Target, a DUF1877 domain-containing protein from Burkholderiaceae: MSVYFVACKGLKKFEGVVDADFRSAHFDNDAVEVDGNAKQPNFADGLEVGSTYMYEEDAWFGFGTEGVLNENLNKLAGFVGYDWQMPGADDPGPFRELFRWGGKGTIGPVVSAKLVADFNEWDQRAIALEDQDFYEFYRHIRSMFEFAMKNGCVFLRCS

Starting design, a 76-residue minibinder: DLEEIEKEIEEIFEKIQEKPNDEDSDEKIKEIKREIFELFSKDGFFGYMRIKRDEEGNKVLMVEMPGGKIFEIPIR

This is the structural model for those sequences.
Amino acid sequence: MSVYFVACKGLKKFEGVVDADFRSAHFDNDAVEVDGNAKQPNFADGLEVGSTYMYEEDAWFGFGTEGVLNENLNKLAGFVGYDWQMPGADDPGPFRELFRWGGKGTIGPVVSAKLVADFNEWDQRAIALEDQDFYEFYRHIRSMFEFAMKNGCVFLRCS
Amino acid sequence: DLEEIEKEIEEIFEKIQEKPNDEDSDEKIKEIKREIFELFSKDGFFGYMRIKRDEEGNKVLMVEMPGGKIFEIPIR
């Protein structure tokens, strides 16, 4: 199973009819439907859940296989002390939206910008680990959210 | 085997661009992106791709591989 992420920028709400012909022509090309995350309703902040948006540009981001992606997310969690088994309800630590996301629902521009700020704040500590493969991941995933903070979003695809 | 991957990307692009001119260019672009991404996923590479425009306004598919190597492939 391979996974990739789509980052979109320049979102503009579509007010027309979204029927099967529209979906066939525009989804995976220049339109996206914002999907909610029931456990984390704020992840789509900046956008309307259930609405369709046209976008100016997307970028598809790959992080290797699902196993490689998960390995690097686990390294990031360990790096900042996040416990997958005991996520506190009000745990304010860095990257929490990413760890809690699980690829479910759309991340909007507000959370994208917050995540970029987290990546920027922790960058020197990440460099200090001297783990070149992990730091490549760190920069790569940051660039994805940098793309999406520009009035955009991120969502998961499986192929 | 970055050189092998580069060759495969070029082959995907040439194959899809040879389709009749009456094909929707947006559909061709979707197919190119999907095939290239399946190639990345199969080989476990970090990378991204996006559509951008060159200085003359022509569409270009930009593909970035690990290590920062970039391919730009014109779209017609």

The site lay along a target strand running from D58 to G62, with the aromatic rings of W60, F61 and F63 in or beside it. Nearby were a helix bearing H140 and F147 and a polar loop containing D28, N29 and D30. The binder paired its first strand with the target's and laid its second helix alongside. All structures and binding outcomes here were computed, and none was measured experimentally.

Each variant was built on the parent sequence, the best design up to that point. Mutations always refer to the binder, and target residues are identified as such.

The first variant was G47V/I51V. G47 made a backbone hydrogen bond to target G62, and I51 grazed target E57 and D58. The complex was predicted to be tighter than the starting one, and both mutations were kept. The contacts at these positions were unchanged. Valine favors strand geometry far more than glycine does, so V47 may have steadied the pairing.

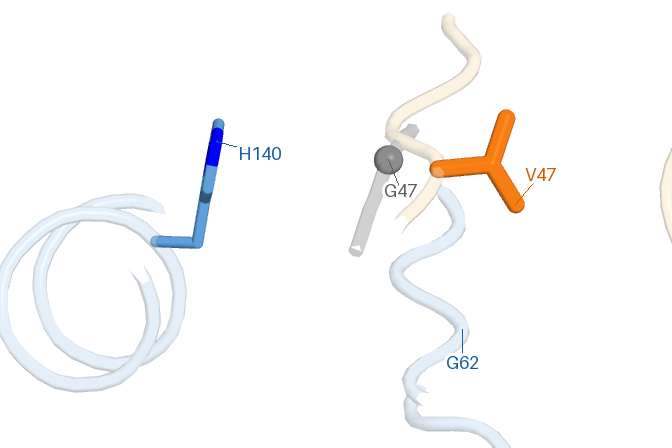
G47V beside target G62 and H140, with the old side chain gray, the new one orange and target residues blue. Dashes in these pictures mark polar contacts in a single prediction; some don't hold up in repeat predictions, and the text doesn't count them.

F46K/Y48L replaced two aromatic residues. F46 lay against target F61, F63, E136 and F137, and Y48 against target A59, H140 and M144. Computed binding was judged worse, and the variant was dropped. K46 hydrogen-bonded to the backbone of target D133 but left E136 and F137, while L48 reached only target F61 and H140. Reduced coverage of this surface was a plausible cause.

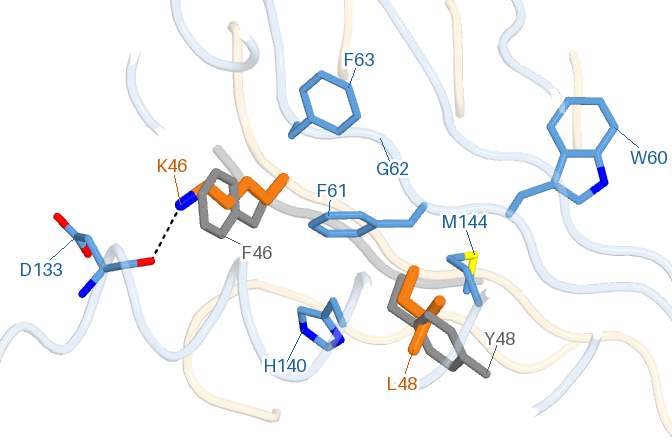
F46K/Y48L among target F61, F63, D133, H140 and M144.

In D26R/F37L/F46E, the outgoing D26 hydrogen-bonded to target N29 near the like-charged target D30, F37 touched target S2, Y4 and G62, and F46 sat as before. The mutations likely left complex formation about unaffected, and the parent stayed. R26 touched target D30, L37 met target Y4 and W60, and E46 retained only target F61 and F63. Relief of charge repulsion may have offset the lost rings.

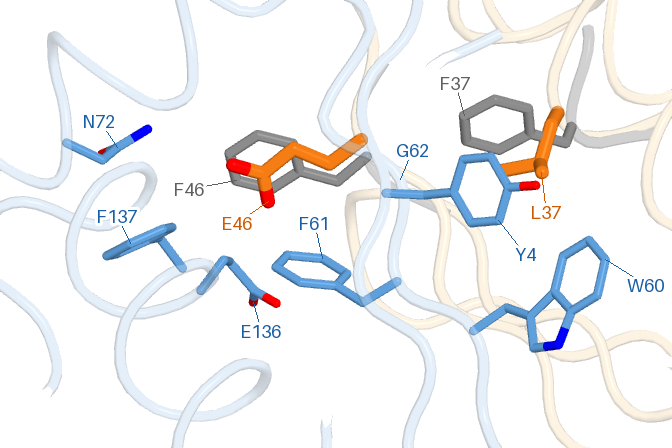
F46E and F37L near target Y4, W60, F61, E136 and F137.

D26S/M49N changed the same aspartate along with M49, which lay against target W60 and shared a backbone hydrogen bond with it. This variant was expected to bind far more weakly and was discarded. It could not be placed reliably on the target. Asparagine is short, polar and a poor strand former, so it may have served W60 badly.

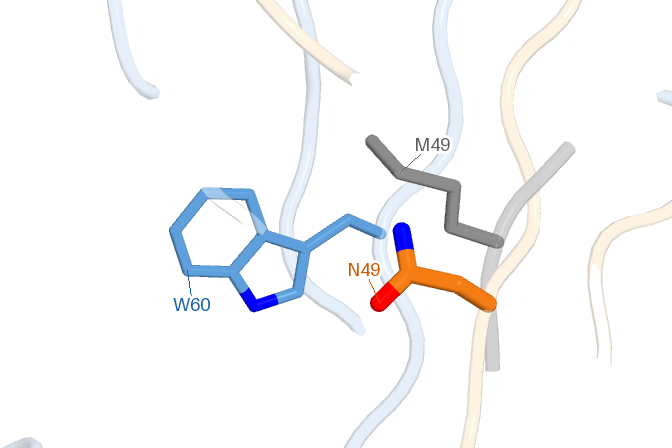
M49N beside target W60.

D26R/S41V/R50T/K52T altered D26 and three other residues. S41 hydrogen-bonded to target S2, and K52 had no steady partner. R50 touched target F147 and formed a salt bridge with target E57, but lay near target K9. The modelled complex was tighter, and this became the parent sequence. R26 met target H26 and N29, V41 target S2, T50 target A59, and T52 target F147. Removing two like-charge pairings and adding strand-favoring threonines could both have helped.

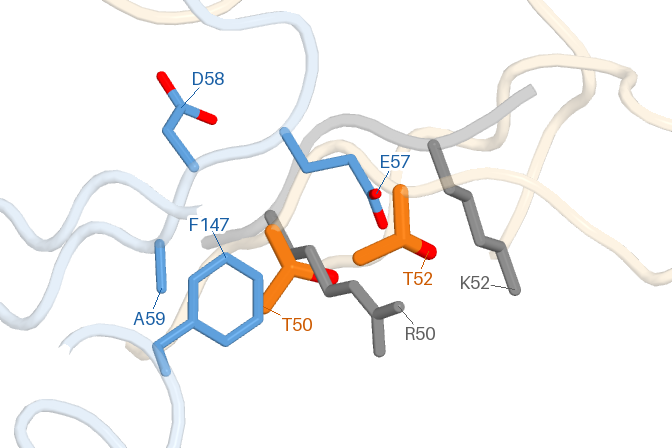
R50T/K52T with target E57, D58, A59 and F147.

K30L/F46E replaced K30, which touched target N29 and hydrogen-bonded to the backbone of target F27, and F46, still in its aromatic patch. Predicted binding was judged better, and both mutations were carried forward. L30 and binder R34 now rested against target W60, and R26 formed a salt bridge with target D30. Since E46 kept only target F63, the gain more plausibly came from enclosing the tryptophan.

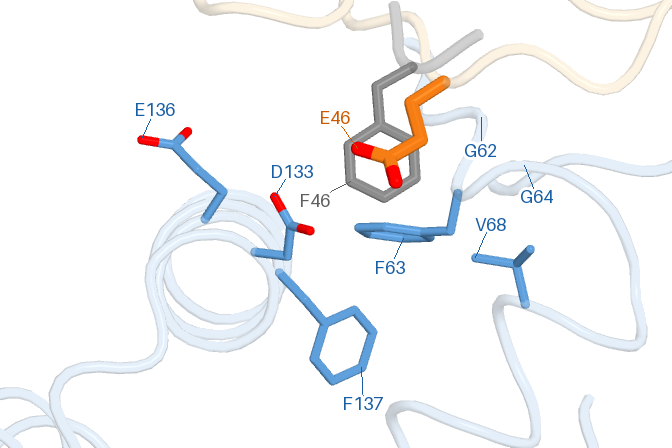
F46E near target F63, E136 and F137.

In N21P/I32M/K42S/Y48L, N21 and I32 had no lasting target contact, K42 brushed target S2, and Y48 lay against target F61, F63 and H140. The combination likely disfavored complex formation strongly and was rejected. L48 touched only target F61, and the R26 salt bridge disappeared. Leucine again seemed too small for the site, although the other mutations might have disturbed the binder's fold.

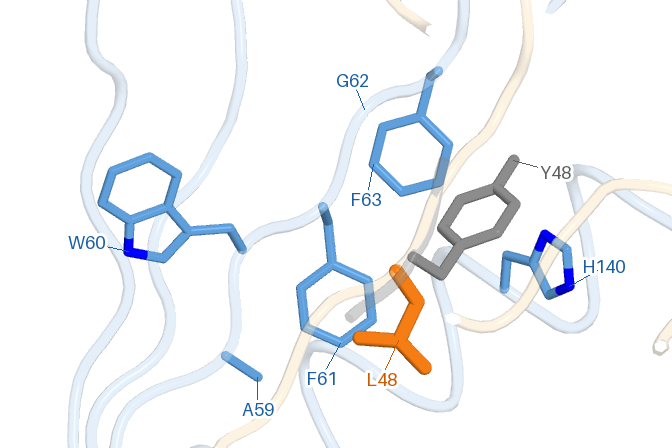
Y48L among target F61, F63 and H140.

E46L/V47Q/Y48W changed three consecutive residues: E46 beside target F63, V47 paired with target G62, and Y48. Much weaker binding was expected, and the parent was retained. No dependable arrangement of the complex emerged, so contacts could not explain the loss. Glutamine may have braced the strand less well than valine, or tryptophan may have fitted poorly.

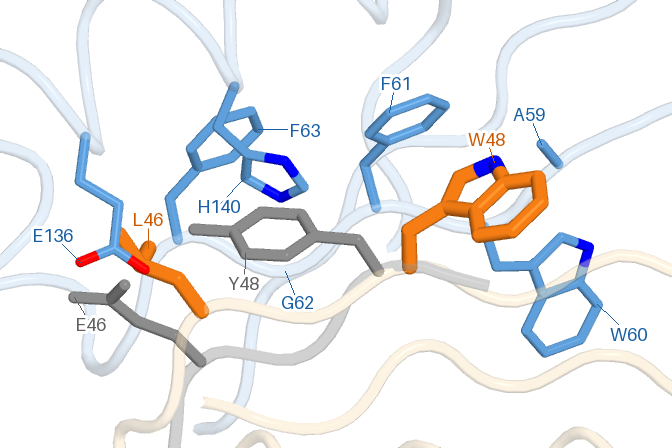
Y48W and E46L near target F61, G62, F63 and H140.

R34M/E46K/Y48W again changed E46 and Y48, this time with R34, which touched target W60 and hydrogen-bonded to the backbone of target D28. The complex was predicted to be far weaker, and the variant was set aside. Yet W48 spread across target A59, F61, H140, S143 and M144, and K46 bonded to the backbone of target D133. M34 kept only target W60, and binder T50 lost a hydrogen bond to the backbone of target D58. The bulky indole may have won its contacts at the expense of strand pairing.

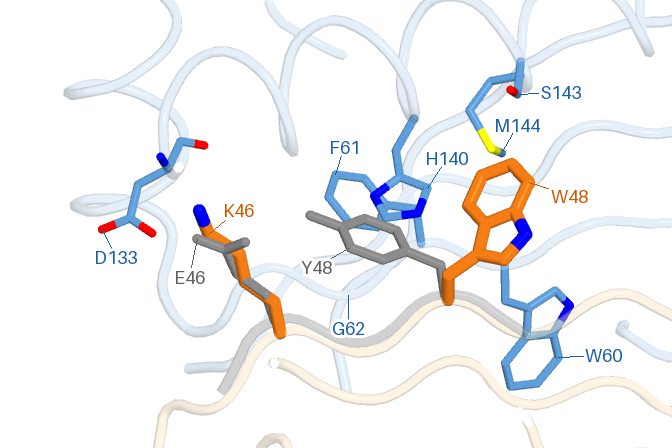
Y48W and E46K with target F61, D133, H140, S143 and M144.

K33W/V47H replaced V47, at target G62, and K33, which lay along target W60 and formed a salt bridge with target D58. Computed binding was judged far worse, and neither mutation was kept. The binder's position became uncertain. Tryptophan could not supply the salt bridge, and either new ring might have crowded the interface.

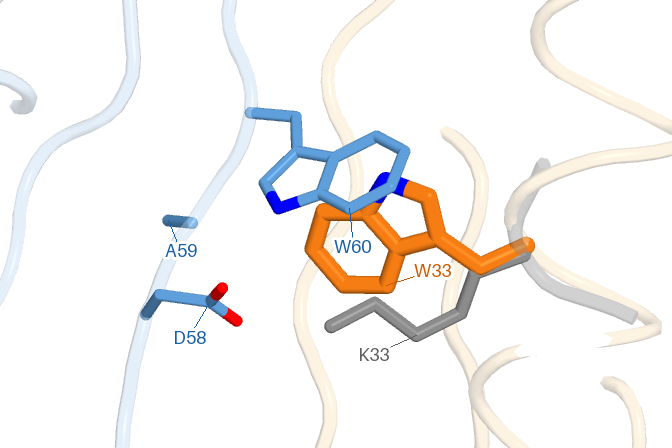
K33W, laid onto the parent's pose, with target D58, A59 and W60.

R26K/R34I/V47Y altered the arginines at target D30 and at target D28 and W60, together with the strand valine. It likely disfavored complex formation by a wide margin and was dropped. K26 preserved the salt bridge, while I34 lost the bond to D28. Y47 kept its backbone pairing and touched target W60 and F61, but binder F37 lost F61 and Y48 lost target F63. The added ring may have displaced its neighbors.

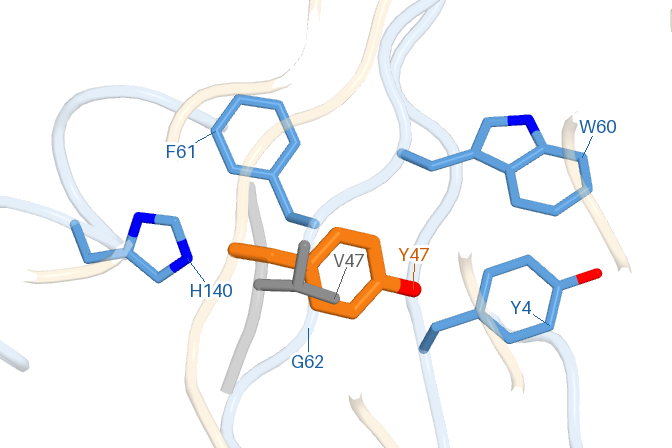
V47Y among target W60, F61, G62 and H140.

K33A/M49H changed two residues that lay against target W60, one of them also bridging to target D58. Far weaker binding was expected, and the parent stood. The prediction settled on no reliable complex. Alanine lacks both the reach and the charge of lysine, and histidine is more polar and rigid than methionine, so either could have been responsible.

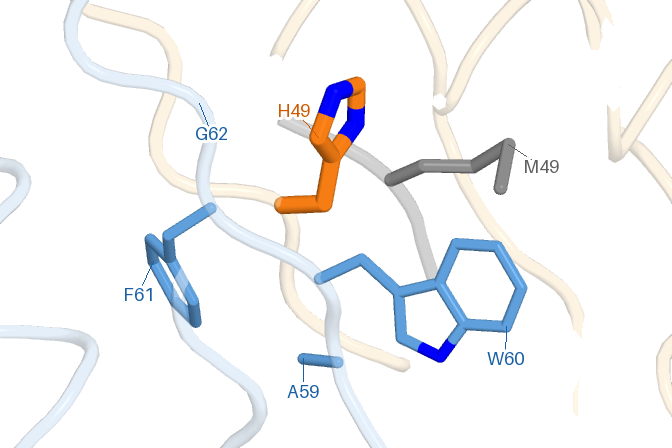
M49H, laid onto the parent's pose, beside target A59, W60 and F61.

E38D/V41L shortened E38, which hydrogen-bonded to target S159, and enlarged V41, which touched target S2. The modelled complex was about as tight as the parent's, and the mutations were not adopted. D38 only grazed S159, while L41 added target Y4. Either these changes cancelled or this edge of the site mattered little.

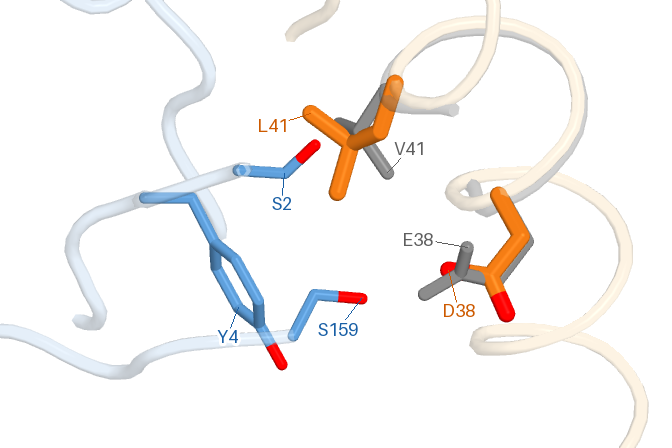
V41L and E38D with target S2, Y4 and S159.

R26Q/R34N/F37K/E38Q rewrote much of the helix face, which had engaged target D30 through R26, target D28 and W60 through R34, target Y4, W60 and F61 through F37, and target S159 through E38. Predicted binding was judged far worse, and the variant was discarded. No trustworthy placement was found. A charge among the aromatic rings at position 37 was a likely liability, as was the loss of both arginines.

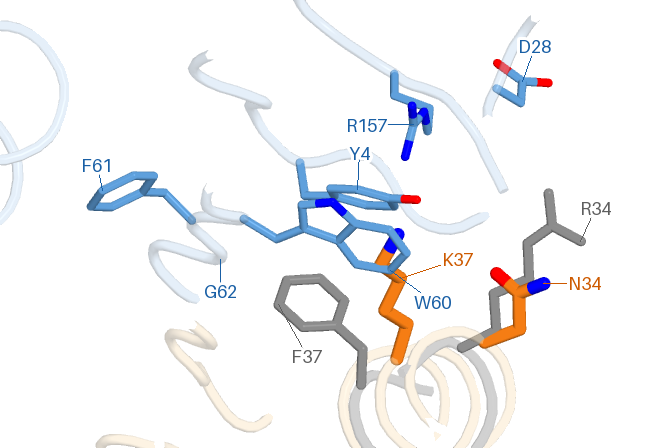
F37K and R34N, laid onto the parent's pose, near target Y4, D28, W60 and F61.

In K33R/E46L/R76P, K33 had engaged target D58 and W60, E46 had touched target F63, and R76 had no steady contact. The mutations likely favored complex formation, and the variant became the parent sequence. R33 kept both partners, and P76 stayed clear of the target. L46 lay against target F61 as well as F63, and Y48 shifted from F63 toward target A59 and S143. Leucine probably suited these rings better than glutamate did.

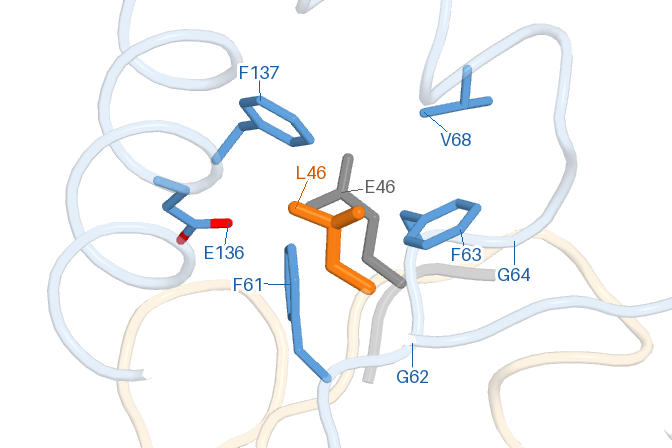
E46L near target F61, F63 and F137.

R33K/L46E/R53K reversed two of those mutations, at target D58 and W60 and at target F61 and F63. It also replaced R53, which formed a salt bridge with target E56 and a backbone hydrogen bond to target E57. Weaker binding was expected, and the parent was retained. K33 held its contacts, but E46 and binder F37 both lost target F61, and K53 had no stable partner. The losses at either end of the strand probably contributed.

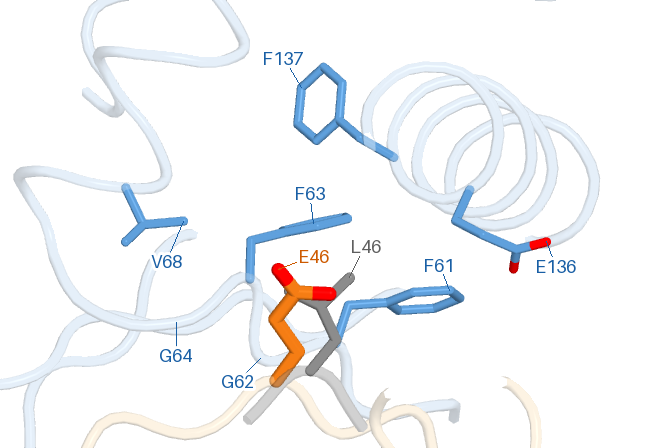
L46E near target F61, F63 and F137.

The best design was therefore the K33R/E46L/R76P variant. It was predicted to bind far better than the starting design, with a confidently modelled interface.

Final sequence: DLEEIEKEIEEIFEKIQEKPNDEDSREKILEIRREIFELFVKDGFLVYMTVTRDEEGNKVLMVEMPGGKIFEIPIP

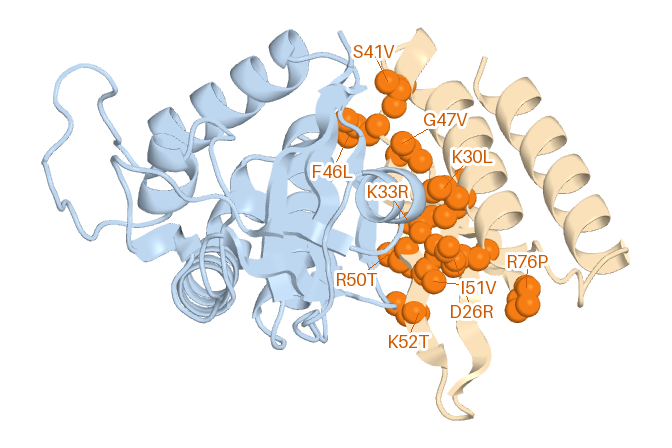
The final complex, with the target pale blue, the binder pale orange and side chains that differ from the start as orange spheres.

Because mutations always came in groups, the preferences at single positions remained inferences. The predictions favored a binder strand paired through V47, M49 and V51 with target G62, W60 and D58, with compact, β-branched side chains at 47 and 50 to 52. They favored tyrosine at 48 against target F61 and H140, and nonpolar or long side chains around target W60, supplied by L30, R33, R34, F37 and M49. Leucine at 46 suited target F61 and F63, although glutamate was tolerated. Around this core, the predictions favored positive charges at 26, 33 and 53, facing target D30, D58 and E56.

The changes to avoid were those found only in variants predicted to bind less well: glutamine or a ring at 47, leucine or tryptophan at 48, a polar residue at 49, lysine at 37 or 46, loss of the charge at 33, and replacement of R34 or R53.